Side chains at the interface of a minibinder and a PAS/PAC sensor protein

Our target is a putative PAS/PAC sensor protein from Acidobacteriota, or possibly one domain of it. The site we are looking at is a surface of beta strands, where hydrophobic side chains mix with threonines and a glutamine, together with the loops around it.

Here is the target: MEKHQDGIWIIGADGQTTYANQRMAEILKTTPEAMLGHPSFAYVFPEDVAAAQRLFEVKSRGDISPFHFRLRCKDGSAVAVDVQGTPMHNAAGSFKGIVGTFSVSD

And here is the starting design, a minibinder of 64 residues: SEEERLYLYRKLLRHYRIVKKAVEANIKLINANDPEKMYFNGFSEKELRQAFKSMEQSLVDILQ

Folding the sequences together gives this model.
Amino acid sequence: MEKHQDGIWIIGADGQTTYANQRMAEILKTTPEAMLGHPSFAYVFPEDVAAAQRLFEVKSRGDISPFHFRLRCKDGSAVAVDVQGTPMHNAAGSFKGIVGTFSVSD
Amino acid sequence: SEEERLYLYRKLLRHYRIVKKAVEANIKLINANDPEKMYFNGFSEKELRQAFKSMEQSLVDILQ
Repeated sequence: MEKHQDGIWIIGADGQTTYANQRMAEILKTTPEAMLGHPSFAYVFPEDVAAAQRLFEVKSRGDISPFHFRLRCKDGSAVAVDVQGTPMHNAAGSFKGIVGTFSVSD
Repeated sequence: SEEERLYLYRKLLRHYRIVKKAVEANIKLINANDPEKMYFNGFSEKELRQAFKSMEQSLVDILQ
């Protein structure tokens, strides 16, 4: 089931969740409502925050490379994910956020 | 190498298709003022369509 439905997670330039589909919320053991308008780093282990910040920064500058990461579910458990993340810009070229598609890693 | 480029292209194409479907569904919900809408805070329809063009260009660049 997880193989043919990806989590979708969009994070604004300020690091807050602007969109999450139901599958993403299931991966993180939460709800889309609990994610929306809240910091994306709530789902990152404290020791991983620096790595997550670096990934966000390189994506904000145009990196499109896929990456592997672990996330912190709402219940505190870890989930390993493979991510394809790409930046979003407005018509003026200003960075507006990152859109990612997530699948659970084996 | 050509194999690495094709792998990246296929992953980006899959990503683009998934995102496009979600964005188009959200544009419909925004236009319909539907309370079950998914949230795309801070993005206009024009900005979302521009993001598609940027993603499409990335696909073209990989194949070059």

Every structure and outcome here is computed, and none rests on a binding measurement.

The binder has two helices joined by a loop, and all three parts meet the target. We compare each variant with the baseline, meaning the best design so far, and carry edits forward only when they improve on it.

1. We begin in the first helix with H15F, and predicted affinity falls. The histidine lies against target Q84, T86, G100 and T101, hydrogen bonding to both threonines and the backbone of Q84. Phenylalanine offers a ring without the nitrogens those bonds need. That is the likely problem, though the variant cannot be placed reliably on the target.

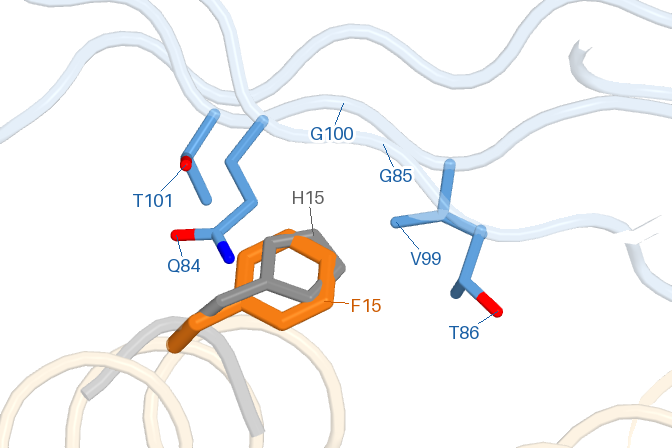
H15F beside target Q84, T86 and T101, with the old side chain gray, the new one orange and target residues blue. Throughout, dashed lines are the polar contacts of just the one model drawn; the discussion ignores those that don't recur across predictions.

2. R14Y, one position earlier, is predicted to bind more weakly. Arginine forms a salt bridge with D6 in a target loop. With tyrosine, no dependable arrangement of the complex emerges, so we can only infer that the acidic D6 needs a positive partner.

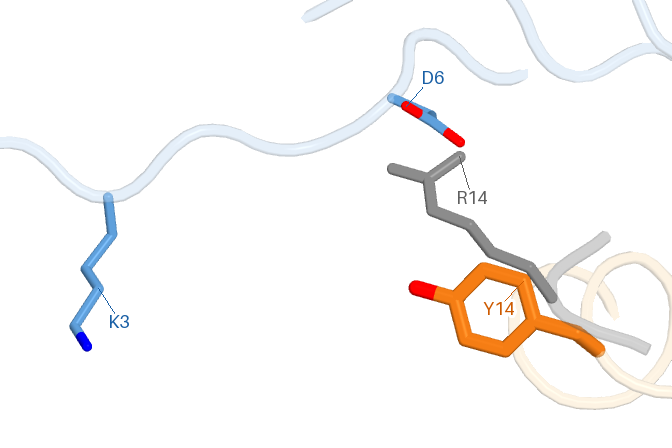
R14Y with target K3 and D6.

3. With L12N/H15Y/V19F, predicted affinity decreases. In the baseline, binder L12 rests on target I64 and Q84, H15 bonds to the target's threonines, and binder V19 meets target V99. One hydrophobic side chain turns polar and two side chains grow, which could spoil the fit of the first helix. The binding geometry is uncertain, and we cannot blame any single edit.

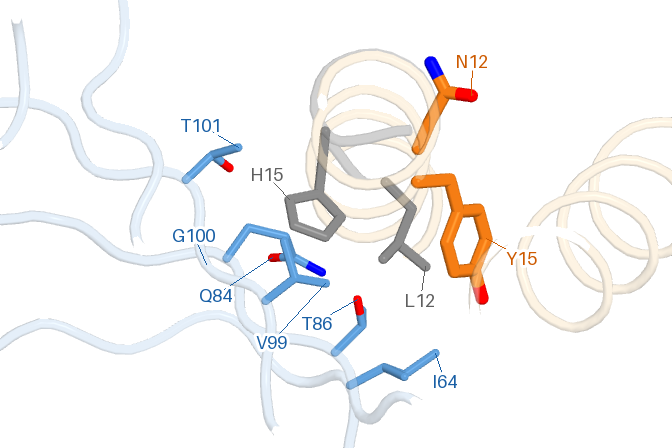
H15Y and L12N laid onto the earlier design's pose, near target I64, Q84, T86 and T101.

4. M55Q, in the second helix, leaves predicted affinity about the same. Methionine only grazes target T86 and V99, whereas glutamine hydrogen bonds to T86 and the backbone of P87. Binder N26 also picks up target Y19. The new bonds may simply repay the cost of taking an amide out of water, and we keep methionine.

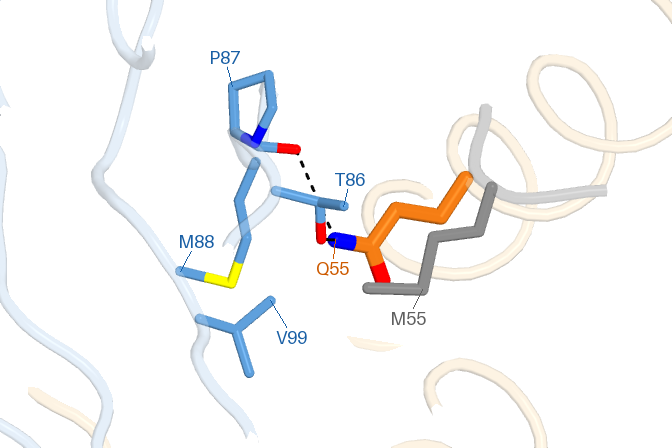
M55Q with target T86, P87, M88 and V99.

5. H15Q is expected to reduce affinity. Glutamine can donate and accept hydrogen bonds, yet this variant has no trustworthy placement on the target. Taken with H15F, it suggests that the spot between target Q84, T86 and T101 needs both histidine's compact ring and its particular bonding geometry.

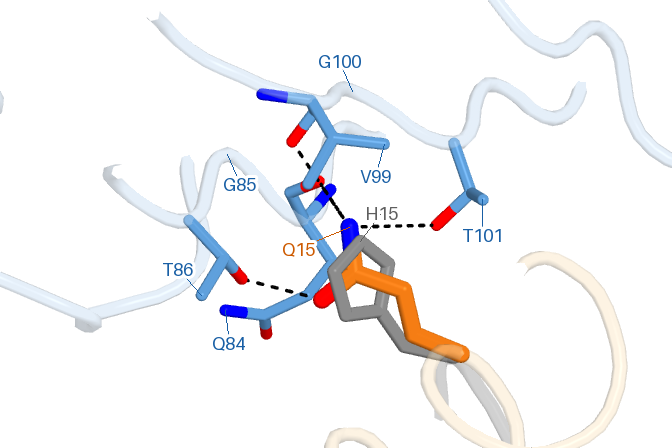
H15Q with target Q84, T86 and T101.

6. With L12F, in the first helix, predicted affinity rises sharply. Phenylalanine meets the same target residues as leucine, I64 and Q84, and its broader face may cover them better. Nearby, binder L8 shifts from target P66 to I64, and binder H15 trades its backbone bond to target Q84 for contact with G85. Binder F43 also reaches target I10. This becomes our baseline.

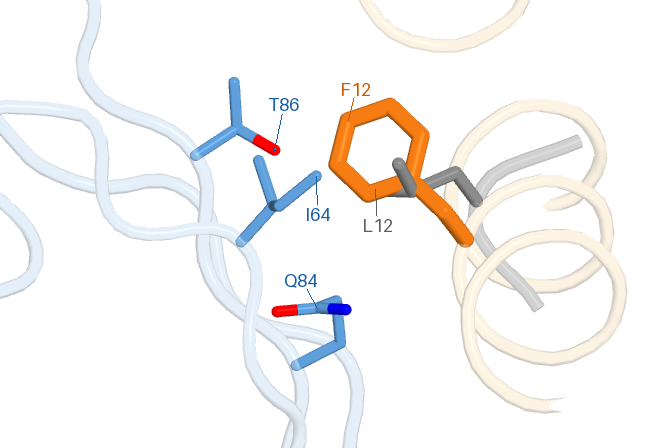
L12F with target I64, Q84 and T86.

7. F43I, in the binder's loop, is predicted to destabilize the complex greatly. The phenylalanine spans target I10, M88 and K96, while isoleucine holds only M88. Hydrophobic character alone seems insufficient here, probably because the shorter, branched side chain lacks the ring's reach.

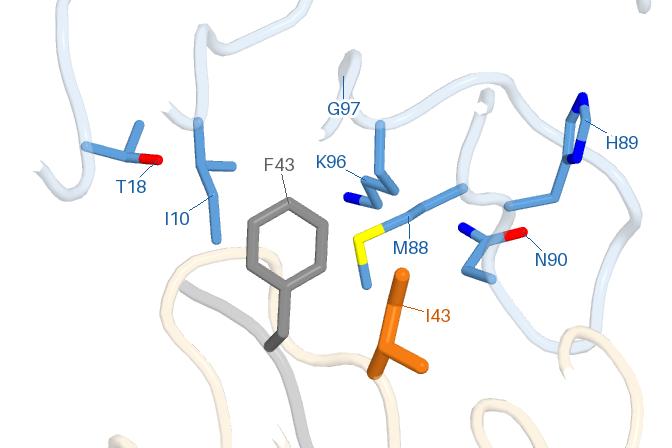
F43I with target I10, M88 and K96.

8. Predicted affinity falls steeply with M55L. Both side chains sit against target T86, so the local contact explains little. Elsewhere, binder F40 loses target Y19, binder F43 loses target I10, and binder E47 moves from target K96 to A91. Perhaps branched leucine seats the helix differently from flexible methionine or glutamine, disturbing the loop.

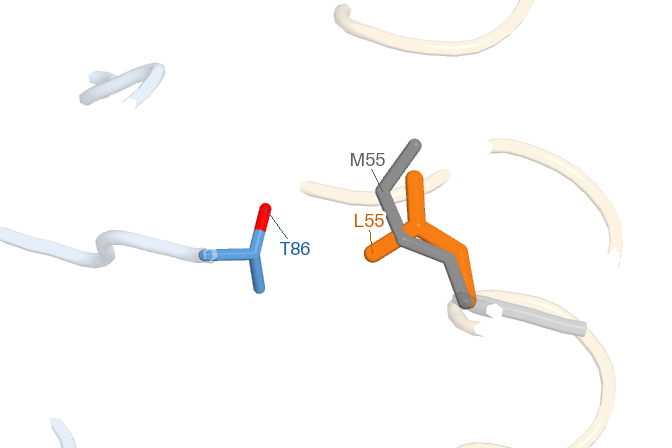
M55L beside target T86.

9. Y39A/A51L/F52L is predicted to bind more tightly. In the second helix, A51 hardly reaches target M88, but leucine covers T86, M88 and V99. In the loop, A39 settles against target Y19, where tyrosine has no lasting contact, and neither residue at position 52 steadily engages the target. Binder E47 leaves target K96 for a backbone bond to A91, while binder N41 and F43 lose target T18 and I10, respectively. Filling hydrophobic space at 51 is a plausible explanation, but the edits are not separated, and all three enter the baseline.

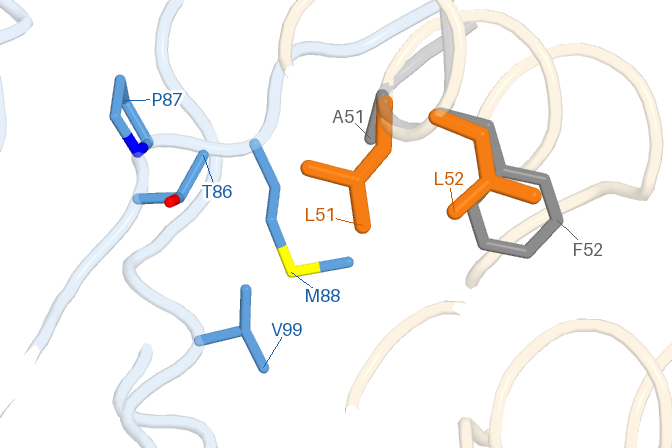
A51L and F52L with target T86, M88 and V99.

10. A39M makes no appreciable difference to predicted affinity. Methionine leans on target Y19 just as alanine does, and its extra length finds no further partner. This loop position apparently has room for either, and alanine stays.

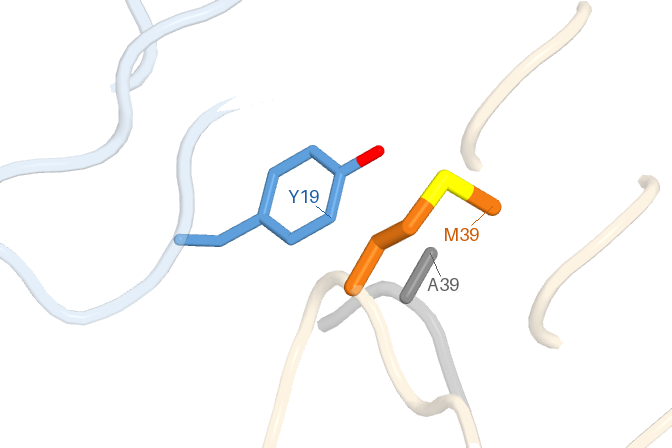
A39M beside target Y19.

11. For Y7V, early in the first helix, predicted affinity holds steady. Tyrosine merely brushes target P66. Valine makes no persistent contact, and binder L8 takes up P66 instead. The ring seems to contribute little, but removing it gains nothing, so we retain Y7.

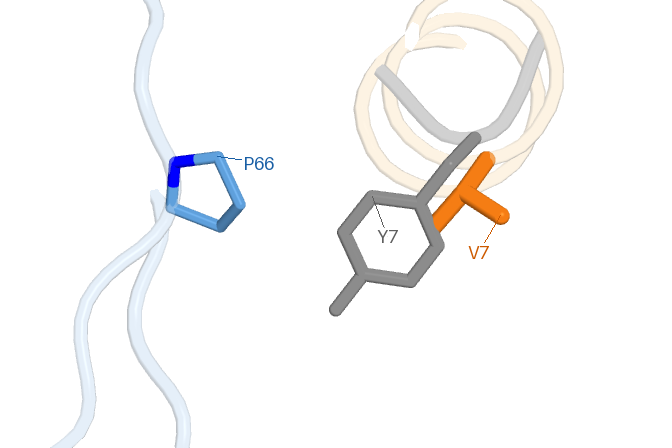
Y7V beside target P66.

12. With N41K, in the loop, predicted affinity increases. Asparagine has no stable contact in this baseline, and lysine only skims target T18, so the contacts do not explain the gain. The added charge or a change in the loop's preferred shape might contribute. We carry K41 forward.

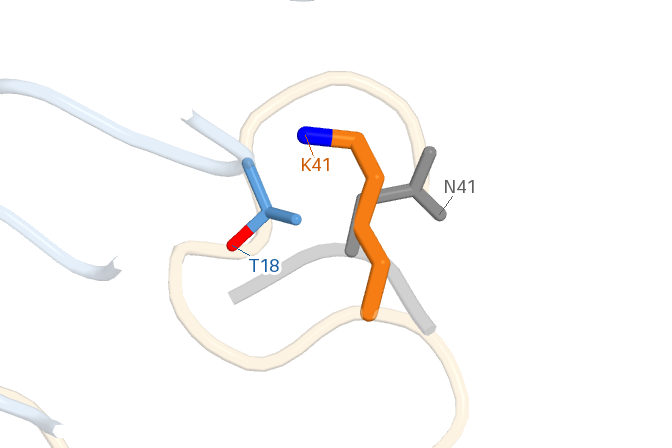
N41K beside target T18.

13. R14K is predicted to bind about as tightly as the baseline. Lysine preserves the salt bridge to target D6. Set beside the tyrosine variant, this suggests that positive charge matters more than which side chain delivers it. Arginine remains.

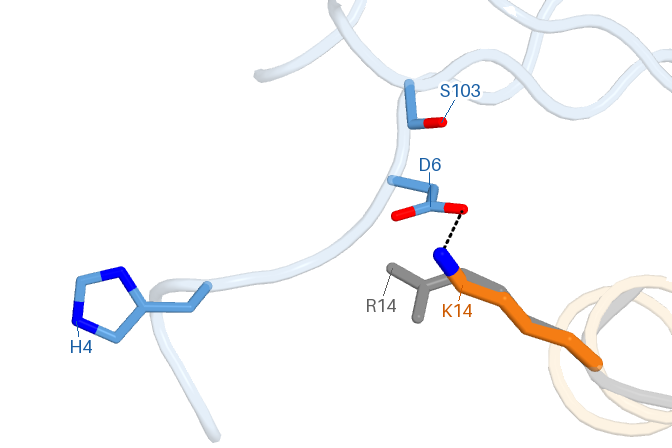
R14K with target H4, D6 and S103.

14. K11A leaves predicted affinity essentially unchanged. Alanine still touches target P66, and binder Y7 now rests there too. Contact with this proline seems not to require lysine's length or charge, though with no improvement we keep K11.

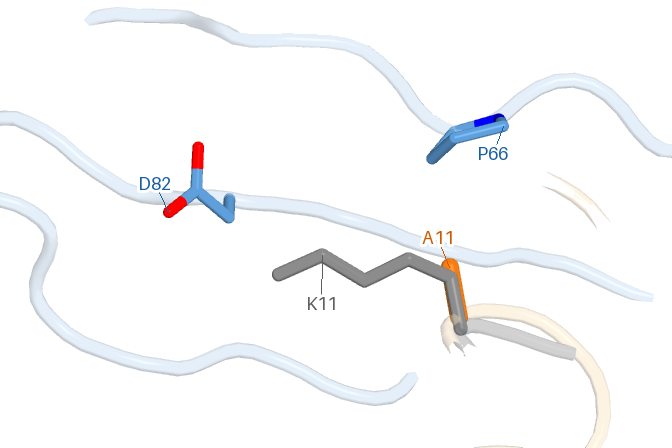
K11A with target P66 and D82.

15. K41V/L51V/M55E is predicted to destabilize the complex. V41 still skims target T18, V51 still meets target M88, and E55 adds a hydrogen bond to target T86. Binder F12 and H15 gain contact with T86 too, and the binder's G42 backbone bonds to target K96, but binder F40 loses target V99. More contacts need not mean a better design. Partly burying a carboxylate, shrinking residue 51 or losing the lysine could each carry a cost, and we cannot tell them apart.

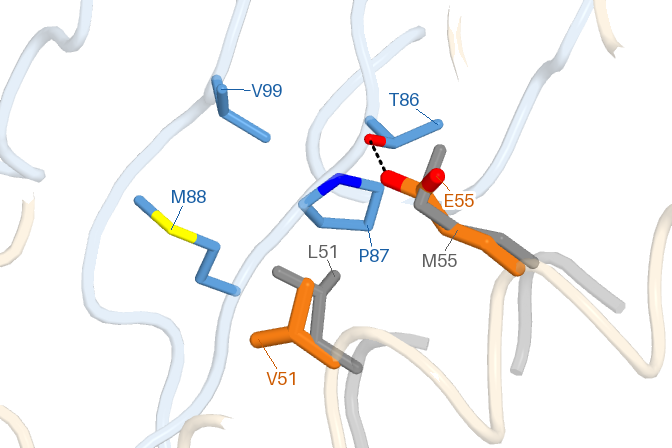
L51V and M55E with target T86, M88 and V99.

16. F12L restores the starting residue, and predicted affinity stays about level. Leucine only lightly contacts target I64 and Q84, while binder H15 gains target G100. Recall how much the opposite edit helps in variant 6. The edits adopted since may make the complex less dependent on this ring, although the contacts do not settle that. F12 stays.

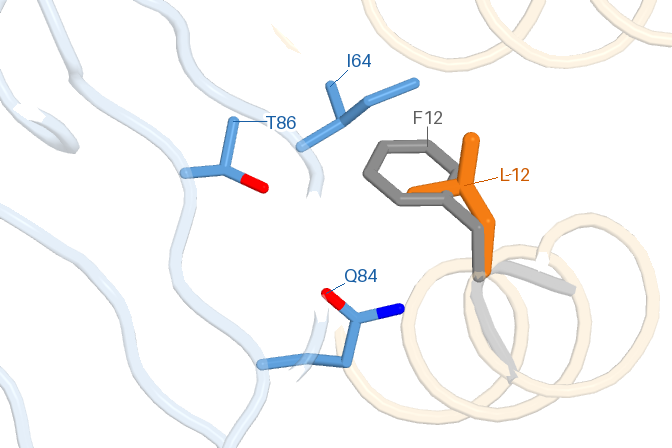
F12L with target I64, Q84 and T86.

17. L51I is expected to leave affinity much as it is. In the current baseline, leucine's steady partner is target M88, and isoleucine keeps that contact. Two hydrophobic side chains of equal size appear to serve equally well, and we stay with leucine.

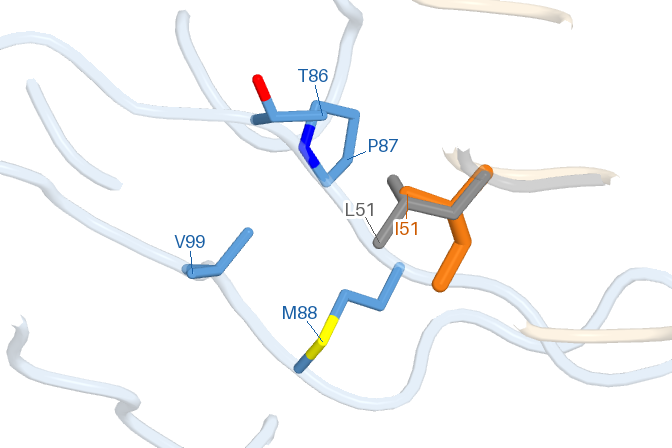
L51I with target T86, M88 and V99.

The best design overall is variant 12, which carries L12F/Y39A/N41K/A51L/F52L. It is predicted to bind far more tightly than the start, and its interface is modelled with confidence.

Here is its sequence: SEEERLYLYRKFLRHYRIVKKAVEANIKLINANDPEKMAFKGFSEKELRQLLKSMEQSLVDILQ

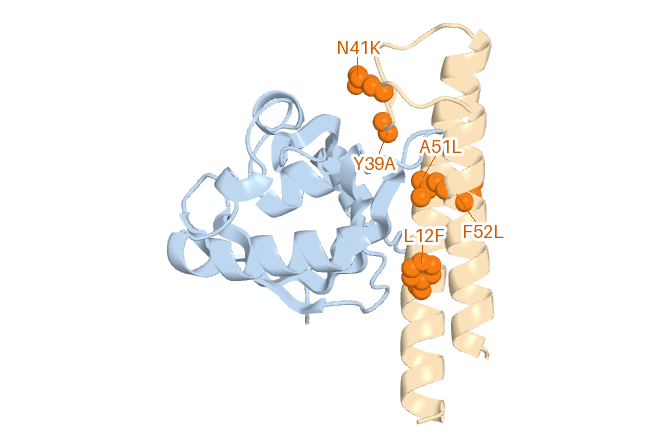
The whole final complex, with the target pale blue, the binder pale orange and side chains that differ from the start as orange spheres.

So what does this target want from a binder? Along the first helix, the predictions favor histidine at 15, hydrogen bonded to target T86 and T101, and a positive charge at 14 facing target D6. Hydrophobic side chains surround this polar pair, with binder I18 on target I8 and binder V19 on target V99. Phenylalanine at 12, over target I64 and Q84, is strongly favored in the starting design, although leucine does about as well in the final one.

In the loop, the predictions favor phenylalanine at 43, against target M88 and K96, and lysine at 41 for reasons that remain unclear. Binder F40 adds contact with target I10, M88 and V99. On the second helix, the favored designs put leucine or isoleucine at 51 against target M88 and a flexible, neutral side chain such as methionine at 55 beside target T86. Binder positions 7, 11 and 39 allow some freedom. The changes to avoid, on these predictions, are replacing the histidine at 15, removing the charge at 14, trading the ring at 43 for isoleucine, and putting leucine at 55.